# Substitutions in an antibody Fv against a KTSC domain-containing protein

The target was a KTSC domain-containing protein from a Verrucomicrobiota bacterium.

Target sequence: MNMYAHPVKLAAVDAEMFESVGYVDGSRSLFIKFRNAPALCFEKVPRFRYQGLLAAPRKDAYYKTFIKDQFIAKAVEFPAAG

Starting Fv, numbered sequentially along each chain: VH: QVQLVQSGAEVKKPGSSVKVSCKASGGDFDYLYISWVRQAPGQGLEWMGWIIIQDGETNYAQKFQGRVIITADESSNTAYMELNSLKSEDTAVYYCAKRLDDDDDDPGGVSSVIFGIWGQGTMVTVSS VL: DIVLTQTPLSLPVSLGDQASISCRSSQSSPSSISYLRLHWYLQKPGQSPKLLIYKVSNRASGVPDRFSGSGSGTDFTLKISRVEAEDLGVYFCSQSGLGNRITFGAGTKLELK

Predicted complex (target, then binder):
Amino acid sequence: MNMYAHPVKLAAVDAEMFESVGYVDGSRSLFIKFRNAPALCFEKVPRFRYQGLLAAPRKDAYYKTFIKDQFIAKAVEFPAAG
Amino acid sequence: QVQLVQSGAEVKKPGSSVKVSCKASGGDFDYLYISWVRQAPGQGLEWMGWIIIQDGETNYAQKFQGRVIITADESSNTAYMELNSLKSEDTAVYYCAKRLDDDDDDPGGVSSVIFGIWGQGTMVTVSS
Amino acid sequence: DIVLTQTPLSLPVSLGDQASISCRSSQSSPSSISYLRLHWYLQKPGQSPKLLIYKVSNRASGVPDRFSGSGSGTDFTLKISRVEAEDLGVYFCSQSGLGNRITFGAGTKLELK
């Protein structure tokens, strides 16, 4: 079965820079919906970075340190239901 | 105020190793991102690698991959750079540098590593 | 990795001259959201490098306004409107790439004629 039809599930997080994050294991894609910037999809992100972001006590600092400059990113759009 | 203080000068023989320390102080750090940069006499700056002290994550310049080992002691906020199999061309001043904390709210842009704070440098001389 | 080409490598001046230093970036990696930001450092004789200009045109704290940076794309310039003795030394440009991998230009030595 081809899984490309599955929507990306975003979980709300307590952070100043972003409102929600999601992760797709098959493609190793990390999705971040920012409060005041376009949403991004980061490529080839190991799952432990997604797990670390969720667990970090200061998620903005984690993002800036371990994610922002470490992976290729593309702008994406999410449907409002999304 | 954040300061980086490095260990003292060293004289080494070819084939040996050197380990230089860099202690960060004067701040409250979530993540302390330390790079090592060297400069041979009369030459330019050469990035060797970085470490995140709290995590131990490293990234090495390809030229130094296999010869450099960067480690950390989180309890003392100290980074270490070890360079193995020394040759005379490894004679250089070795600097540690800390990147600025992100000062702009551009979450999608490349934040660019900006070295705002440098250690005093450690001269390593490799001679027989 | 990004390659930075500085010109000239040596720039002899008289005090009070204008000076101009160029840095050209190879732009080694495309990204849909990435744009290259160039930084300048000054290393005075016997000292560690110090940040001079960051993100193309922003002066670091304490840097006089006779220093200005400009540029876009792959071509960047540092200008000194009126060289003073304290400005002598070696100027390096720098950029970082993916994985926070850093590149420096070879340096431009600003020295008296």
């Amino acid at each position: 079965m081809n899984m490309y039809a599955h929507p990306v599930k975003l979980a709300a997080v307590d952070a100043e820079m972003f409102e929600s994050v999601g992760y797709v294991d098959g493609s190793r894609s990390l999705f971040i919906k920012f409060r005041n910037a376009p949403a991004l999809c980061f490529e080839k992100v190991p799952r432990f970075r997604y797990q670390g972001l969720l667990a970090a006590p200061r998620k903005d600092a984690y993002y800036k340190t371990f994610i922002k400059d470490q992976f290729i990113a593309k702008a994406v759009e999410f449907p409002a239901a999304g | 105020q954040v300061q980086l203080v490095q260990s003292g000068a060293e004289v080494k023989k070819p084939g040996s190793s050197v380990k230089v320390s860099c202690k960060a102080s004067g701040g409250d750090f979530d993540y302390l991102y330390i790079s090592w940069v060297r400069q041979a006499p009369g030459q330019g700056l050469e990035w060797m690698g970085w470490i995140i002290i709290q995590d131990g994550e490293t990234n090495y310049a390809q030229k130094f991959q296999g010869r450099v080992i960067i480690t950390a002691d989180e309890s003392s906020n100290t980074a270490y750079m070890e360079l193995n199999s020394l040759k005379s061309e490894d004679t250089a001043v070795y600097y540690c540098a800390k990147r600025l904390d992100d000062d702009d709210d551009d979450p999608g842009g490349v934040s660019s590593v900006i070295f705002g704070i440098w250690g005093q440098g450690t001269m390593v001389t490799v001679s027989s | 990795d990004i390659v930075l080409t500085q010109t000239p490598l040596s720039l002899p001046v008289s005090l009070g001259d204008q000076a101009s230093i160029s840095c050209r970036s190879s732009q080694s990696s495309p990204s849909s959201i990435s744009y290259l930001r160039l930084h300048w450092y000054l290393q005075k004789p016997g000292q560690s490098p110090k940040l001079l200009i960051y993100k193309v045109s922003n002066r670091a704290s304490g840097v006089p306004d006779r220093f200005s940076g400009s540029g876009s794309g792959t071509d960047f310039t540092l200008k000194i409107s009126r060289v003073e003795a304290e400005d002598l030394g070696v100027y390096f440009c720098s950029q970082s790439g993916l994985g926070n991998r850093i590149t420096f230009g070879a340096g431009t030595k600003l020295e008296l004629k």

Every structure and binding outcome described here was predicted by computation, and none was measured.

Trial 1. Heavy Y31Q replaced a CDR-H1 tyrosine that lay against the target's helical residues Ala61, Tyr62, Thr65 and Phe66. Next to the starting design, the variant was predicted to bind far worse, and it was dropped. No reliable bound structure emerged. Glutamine probably could not cover this largely nonpolar patch as the broad aromatic ring had.

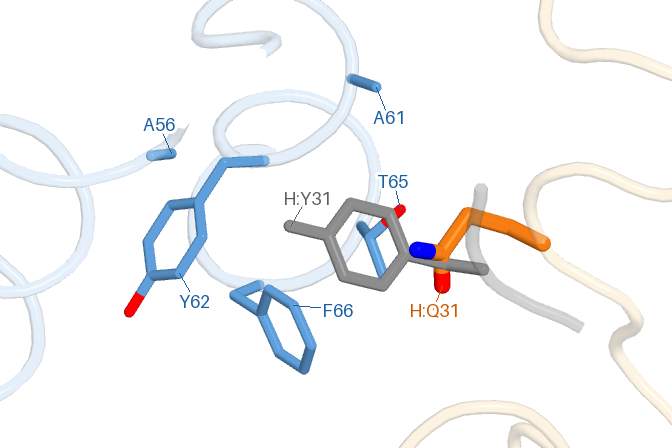
Heavy Y31Q, with the old side chain gray, the new one orange, and target Ala56, Ala61, Tyr62, Thr65 and Phe66 blue. The close-ups each come from a single predicted structure, whose polar contacts are dashed; the description keeps to bonds found in a majority of the models.

Trial 2. Heavy D106E lengthened a CDR-H3 residue whose backbone hydrogen-bonded to target Lys68. With this substitution, predicted binding held steady, and the starting design remained the current lead. Glu106 kept the bond, as suits a main-chain contact, although heavy Ser111 no longer rested against target Lys68.

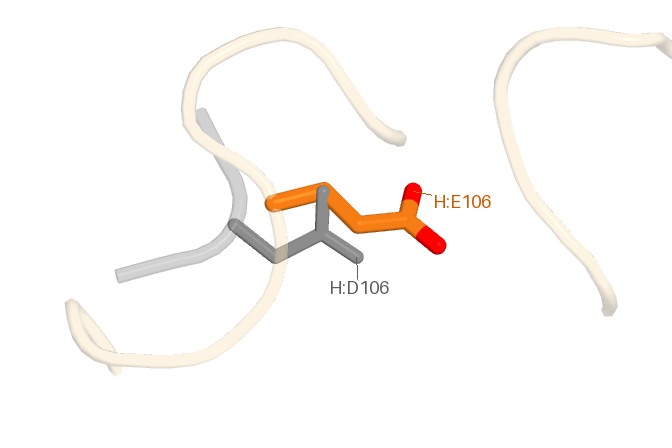
Heavy D106E, with no target residue near enough to be drawn.

Trial 3. Heavy R99E, heavy P107D and light S32T were combined. In CDR-H3, Arg99 had hydrogen-bonded to the backbone of target Lys64, while Pro107 had nestled against target Met17, Phe34 and Ala37 and bonded through its backbone to target Tyr63. Light Ser32, in CDR-L1, had no persistent contact. When modelled, the variant bound far less strongly than the current lead and was discarded. It could not be placed reliably on the target. A carboxylate in the proline's hydrophobic site and the charge reversal at heavy position 99 were both plausible causes, but neither was isolated.

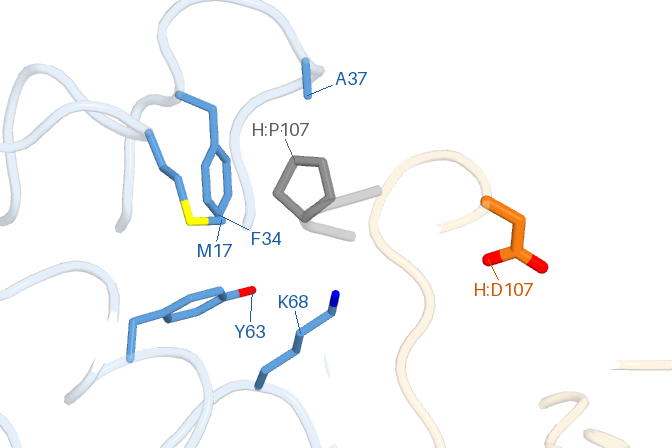
Heavy P107D laid onto the earlier design's pose, with target Met17, Phe34, Ala37, Tyr63 and Lys68.

Trial 4. Heavy V110G removed a CDR-H3 side chain that only grazed target Asp69. The substitution was predicted to improve binding and was carried forward. Gly110 made marginal contact with target Lys68 and Asp69, while packing was lost between heavy Ser111 and target Lys68 and between light Leu98 and target Gln70. These contacts did not explain the gain; glycine may have let the loop adopt a less strained shape.

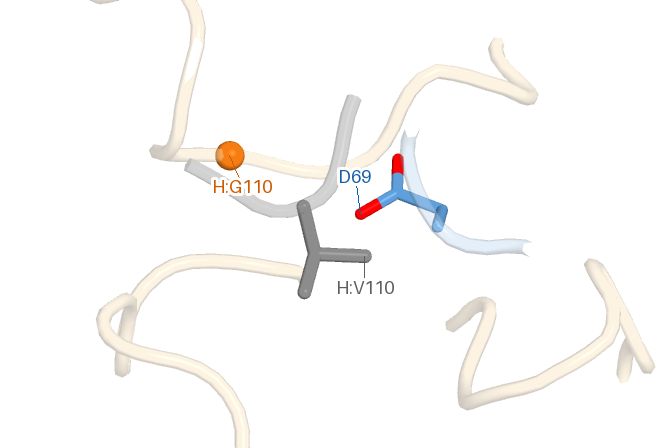
Heavy V110G beside target Asp69.

Trial 5. Light G99E added an acidic side chain to a CDR-L3 residue that shared a backbone-to-backbone hydrogen bond with target Asp69. The prediction marked this variant as a worse binder, and it was not kept. The bond disappeared, leaving Glu99 just brushing target Asp69 and Gln70. Heavy Trp50, Asp55 and Pro107 also lost their respective interactions with target Gln70, Arg49 and Met17. A bulkier residue probably kept the backbones apart and shifted the wider interface.

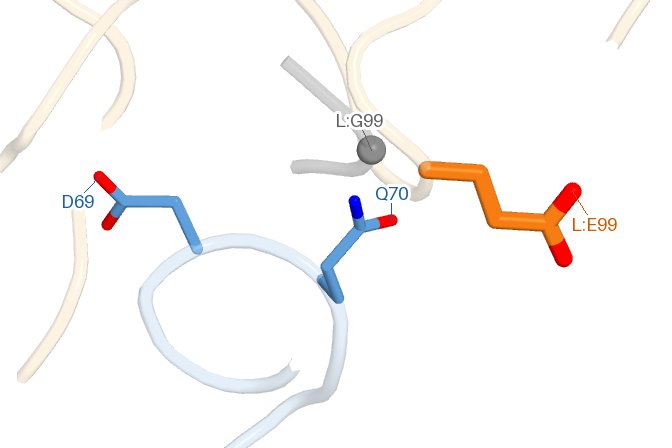
Light G99E beside target Asp69 and Gln70.

Trial 6. Heavy D105N neutralized a CDR-H3 aspartate that had no consistent contact with the target. Compared with the current lead, the variant was predicted to bind about equally well, so Asp105 stayed. Asn105 lay against target Met17 and hydrogen-bonded to target Lys64, which also gained packing from heavy Asp102. The added contacts brought no evident benefit, perhaps because polar groups give up bonds to water in forming them.

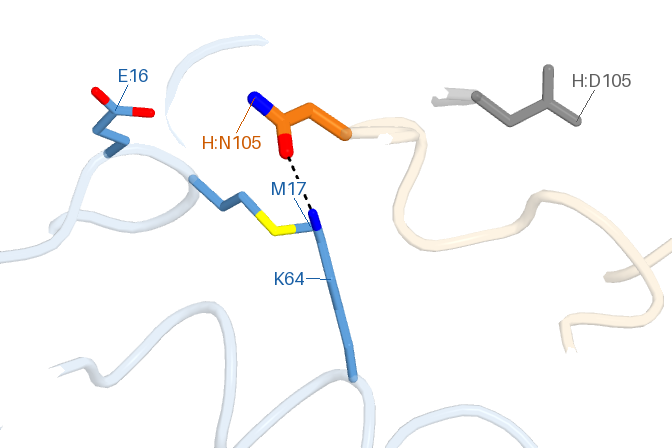
Heavy D105N, with the old binder laid onto the new pose, near target Glu16, Met17 and Lys64.

Trial 7. Heavy G108A and S111N, in CDR-H3, were combined with light S31D, in CDR-L1. The old residues had made only faint contacts: Gly108 with target Leu40 and Tyr63, Ser111 with target Asp69, and Ser31 with target Ile72 and Ala73. Introducing all three gave tighter predicted binding, and the variant became the current lead. Heavy Ala108 and Asn111 still only skimmed target Leu40 and Asp69, respectively. Light Asp31 sat near target Asp69, a pairing of like charges that would normally repel. The contacts thus did not account for the gain, and no single substitution could be credited.

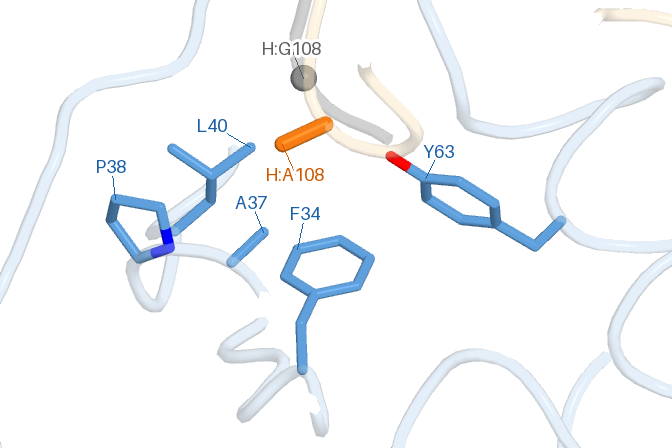
Heavy G108A with target Phe34, Ala37, Pro38, Leu40 and Tyr63.

Trial 8. Heavy N111V exchanged the new asparagine, in slight contact with target Asp69, for a branched, nonpolar residue. On computational assessment, the variant bound less strongly than the current lead, and Asn111 was retained. Val111 scarcely reached target Lys68 and Asp69. Neighboring heavy Ser112 lost a hydrogen bond to target Asp69, and light Asp31 no longer lay near that residue. Valine's restricted backbone preferences may have moved the serine out of position.

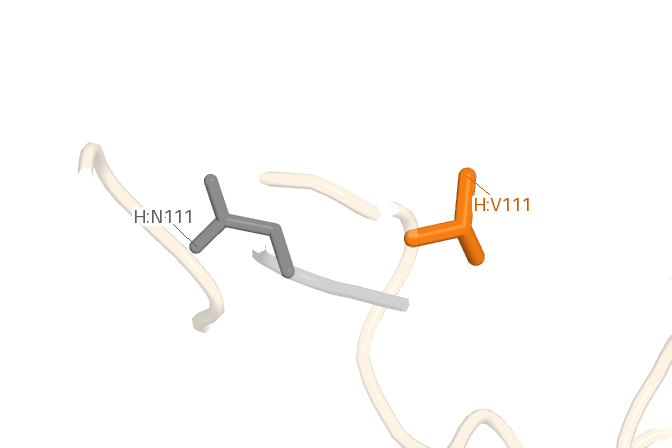
Heavy N111V, with no target residue within drawing range.

Trial 9. Heavy E57S removed a CDR-H2 glutamate that formed a salt bridge with target Arg49. According to the prediction, it improved binding, and it entered the current lead. Ser57 made only glancing contact with target Arg49 and Phe66, so no new interaction explained the result. Heavy Asp55 already paired with the same arginine, and a second nearby carboxylate may have cost more in repulsion and desolvation than it returned.

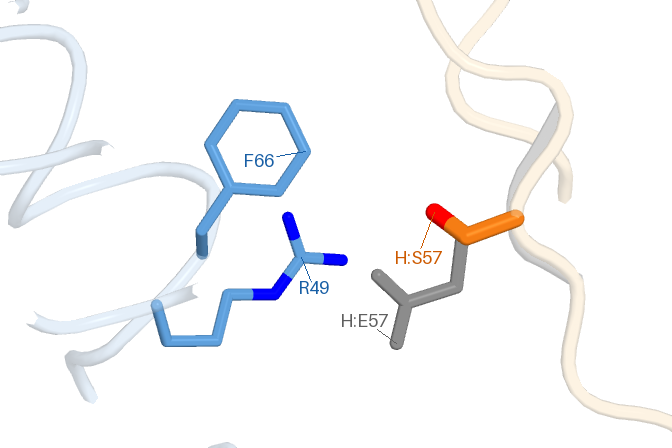
Heavy E57S beside target Arg49 and Phe66.

Trial 10. Heavy N111V was tried again, now alongside heavy Ser57, with the asparagine still only grazing target Asp69. The computed verdict was a worse binder, and the current lead stood. Val111 had no lasting target contact, while heavy Ser57 gained a hydrogen bond to target Arg49. Target Asp69 again lost its bond to heavy Ser112 and its proximity to light Asp31. The repetition supported the inference that valine disturbed this stretch of CDR-H3.

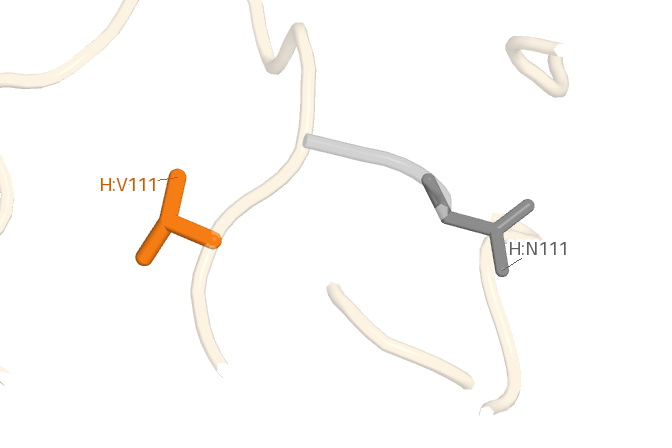
Heavy N111V, with the old binder laid onto the new pose and no target residue close enough to show.

Trial 11. Heavy D30Y, heavy D106Q and light G99K were introduced together. Heavy Asp30, in CDR-H1, had rested against target Arg58 and Ala61 and formed a salt bridge with the arginine. The backbones of heavy Asp106 and light Gly99 had bonded to target Lys68 and Asp69, respectively. Beside the current lead, the variant was predicted to bind far worse, and it was set aside. Gln106 kept its backbone bond, but Tyr30 had no stable contact and Lys99 merely brushed target Asp69 and Gln70. Heavy Tyr31 came away from target Ala61, Tyr62 and Thr65, while heavy Gln54 met target Phe66. The causes could not be separated, although both glutamate and lysine at light position 99 had now lost the backbone bond, suggesting a problem of size or backbone shape more than charge.

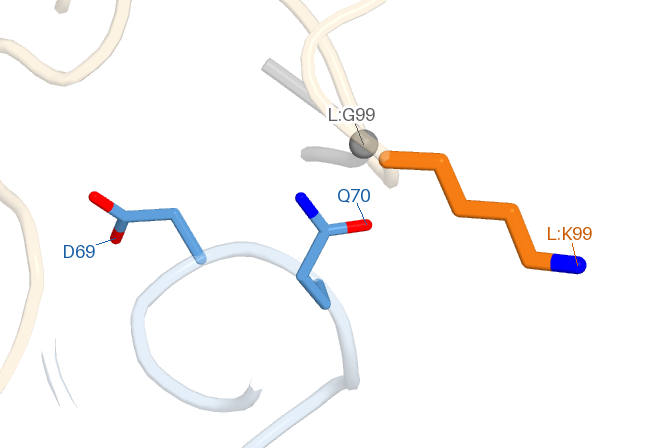
Light G99K beside target Asp69 and Gln70.

Trial 12. Light Y35L replaced a CDR-L1 tyrosine with no sustained target contact. With leucine introduced, modelled binding stayed about the same, and the substitution was not adopted. Leu35 did not engage the target either, which probably explained the tolerance.

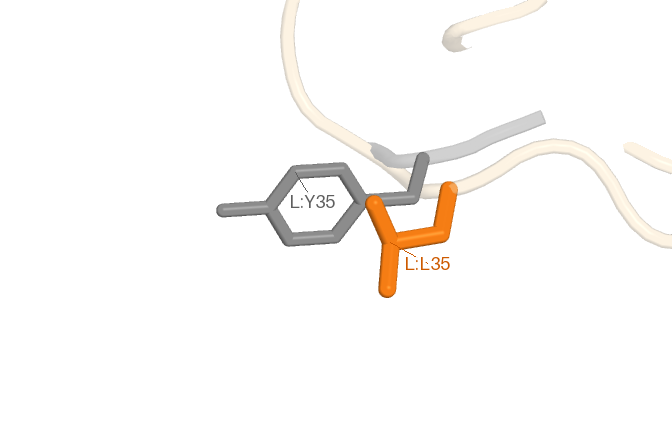
Light Y35L, with no target residue near enough to appear.

Trial 13. Heavy D30E, Y33M and G109L were combined. In CDR-H1, Asp30 had paired with target Arg58 and touched target Ala61, and Tyr33 had hydrogen-bonded to target Gln70. Gly109, in CDR-H3, had only skimmed target Lys68. Assessed in the model, the variant bound far less strongly than the current lead and was rejected. Leu109 gained a backbone hydrogen bond to target Lys68, but neither Glu30 nor Met33 held a contact. As in trial 11, heavy Gln54 met target Phe66 while heavy Tyr31 left target Ala61, Tyr62 and Thr65. Both variants lacked heavy Asp30, hinting that it helped seat the adjacent tyrosine, though it was never changed alone.

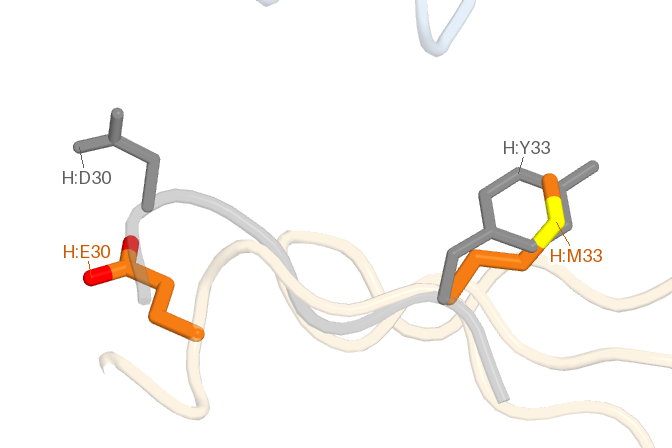
Heavy D30E and Y33M, with the old binder laid onto the new pose and no target residue close enough to draw.

Trial 14. Heavy D55S shortened a CDR-H2 residue that formed a salt bridge with target Arg49 and lay against target Phe66. The substitution was predicted to impair binding severely, and Asp55 was kept. Ser55 still touched the phenylalanine, but the salt bridge was gone. Target Asp69 gained a bond to the backbone of heavy Asn111, lost its bond to heavy Ser112 and was no longer near light Asp31. With heavy Glu57 already replaced, target Arg49 had lost its remaining acidic partner, which was the likeliest cause.

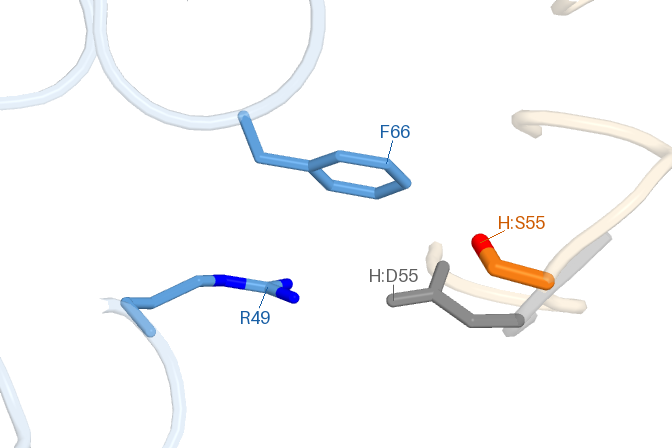
Heavy D55S beside target Arg49 and Phe66.

Trial 15. Heavy P107E, heavy N111P and light L98N were made together. Pro107 had occupied the site formed by target Met17, Phe34 and Ala37, with a backbone bond to target Tyr63, and Asn111 had lightly touched target Asp69. Leu98, in CDR-L3, had covered target Phe71 and Ile72. The prediction indicated a far worse binder, which was not retained. No dependable complex was obtained. Polar residues at two hydrophobic patches could have been responsible, as could the new proline's constraint on CDR-H3.

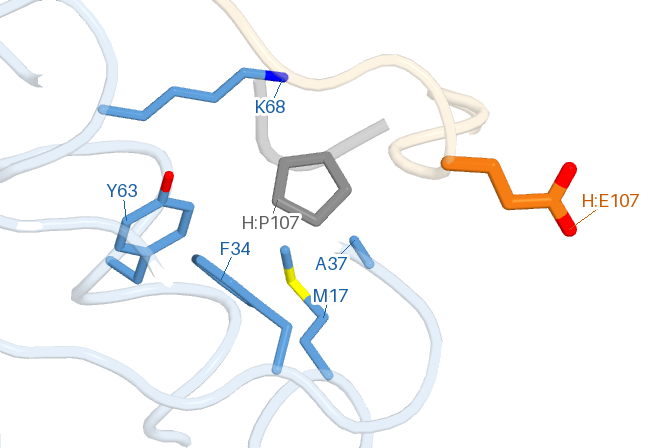
Heavy P107E laid onto the earlier design's pose, with target Met17, Phe34, Ala37, Tyr63 and Lys68.

The best design overall came from trial 9 and carried heavy E57S, G108A, V110G and S111N with light S31D. It was predicted to bind far better than the starting design, and its interface was modelled with moderate confidence.

Final sequence: VH: QVQLVQSGAEVKKPGSSVKVSCKASGGDFDYLYISWVRQAPGQGLEWMGWIIIQDGSTNYAQKFQGRVIITADESSNTAYMELNSLKSEDTAVYYCAKRLDDDDDDPAGGNSVIFGIWGQGTMVTVSS VL: DIVLTQTPLSLPVSLGDQASISCRSSQSSPDSISYLRLHWYLQKPGQSPKLLIYKVSNRASGVPDRFSGSGSGTDFTLKISRVEAEDLGVYFCSQSGLGNRITFGAGTKLELK

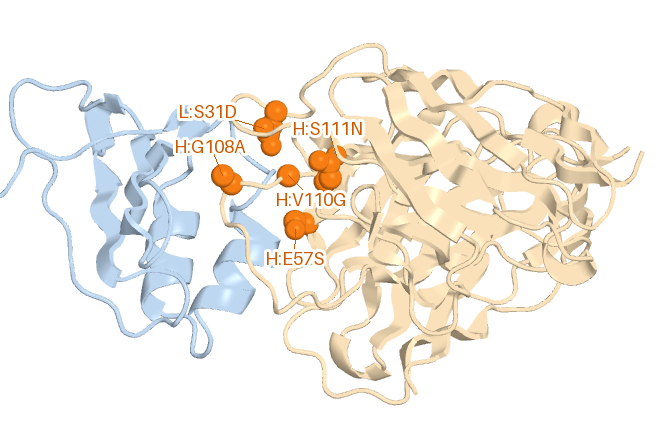
The final complex, with the target pale blue, the binder pale orange and side chains that differ from the start as orange spheres.

Overall, the predictions favored an aromatic ring at heavy position 31 against the target's Ala61–Phe66 helix, an aspartate at heavy 55 opposite target Arg49, and a glycine at light 99 beside the backbone of target Asp69. Combined substitutions gave less direct support for heavy Asp30 at target Arg58, heavy Tyr33 at target Gln70, heavy Arg99 at target Lys64, and nonpolar heavy Pro107 and light Leu98 on their hydrophobic patches. In the heavy chain, serine was preferred to a second acid at position 57, and glycine at 110 and asparagine at 111 were each preferred to valine despite little direct contact. The predictions argued against polar replacements on the hydrophobic patches, long side chains at light 99, and leaving target Arg49 without an acidic partner.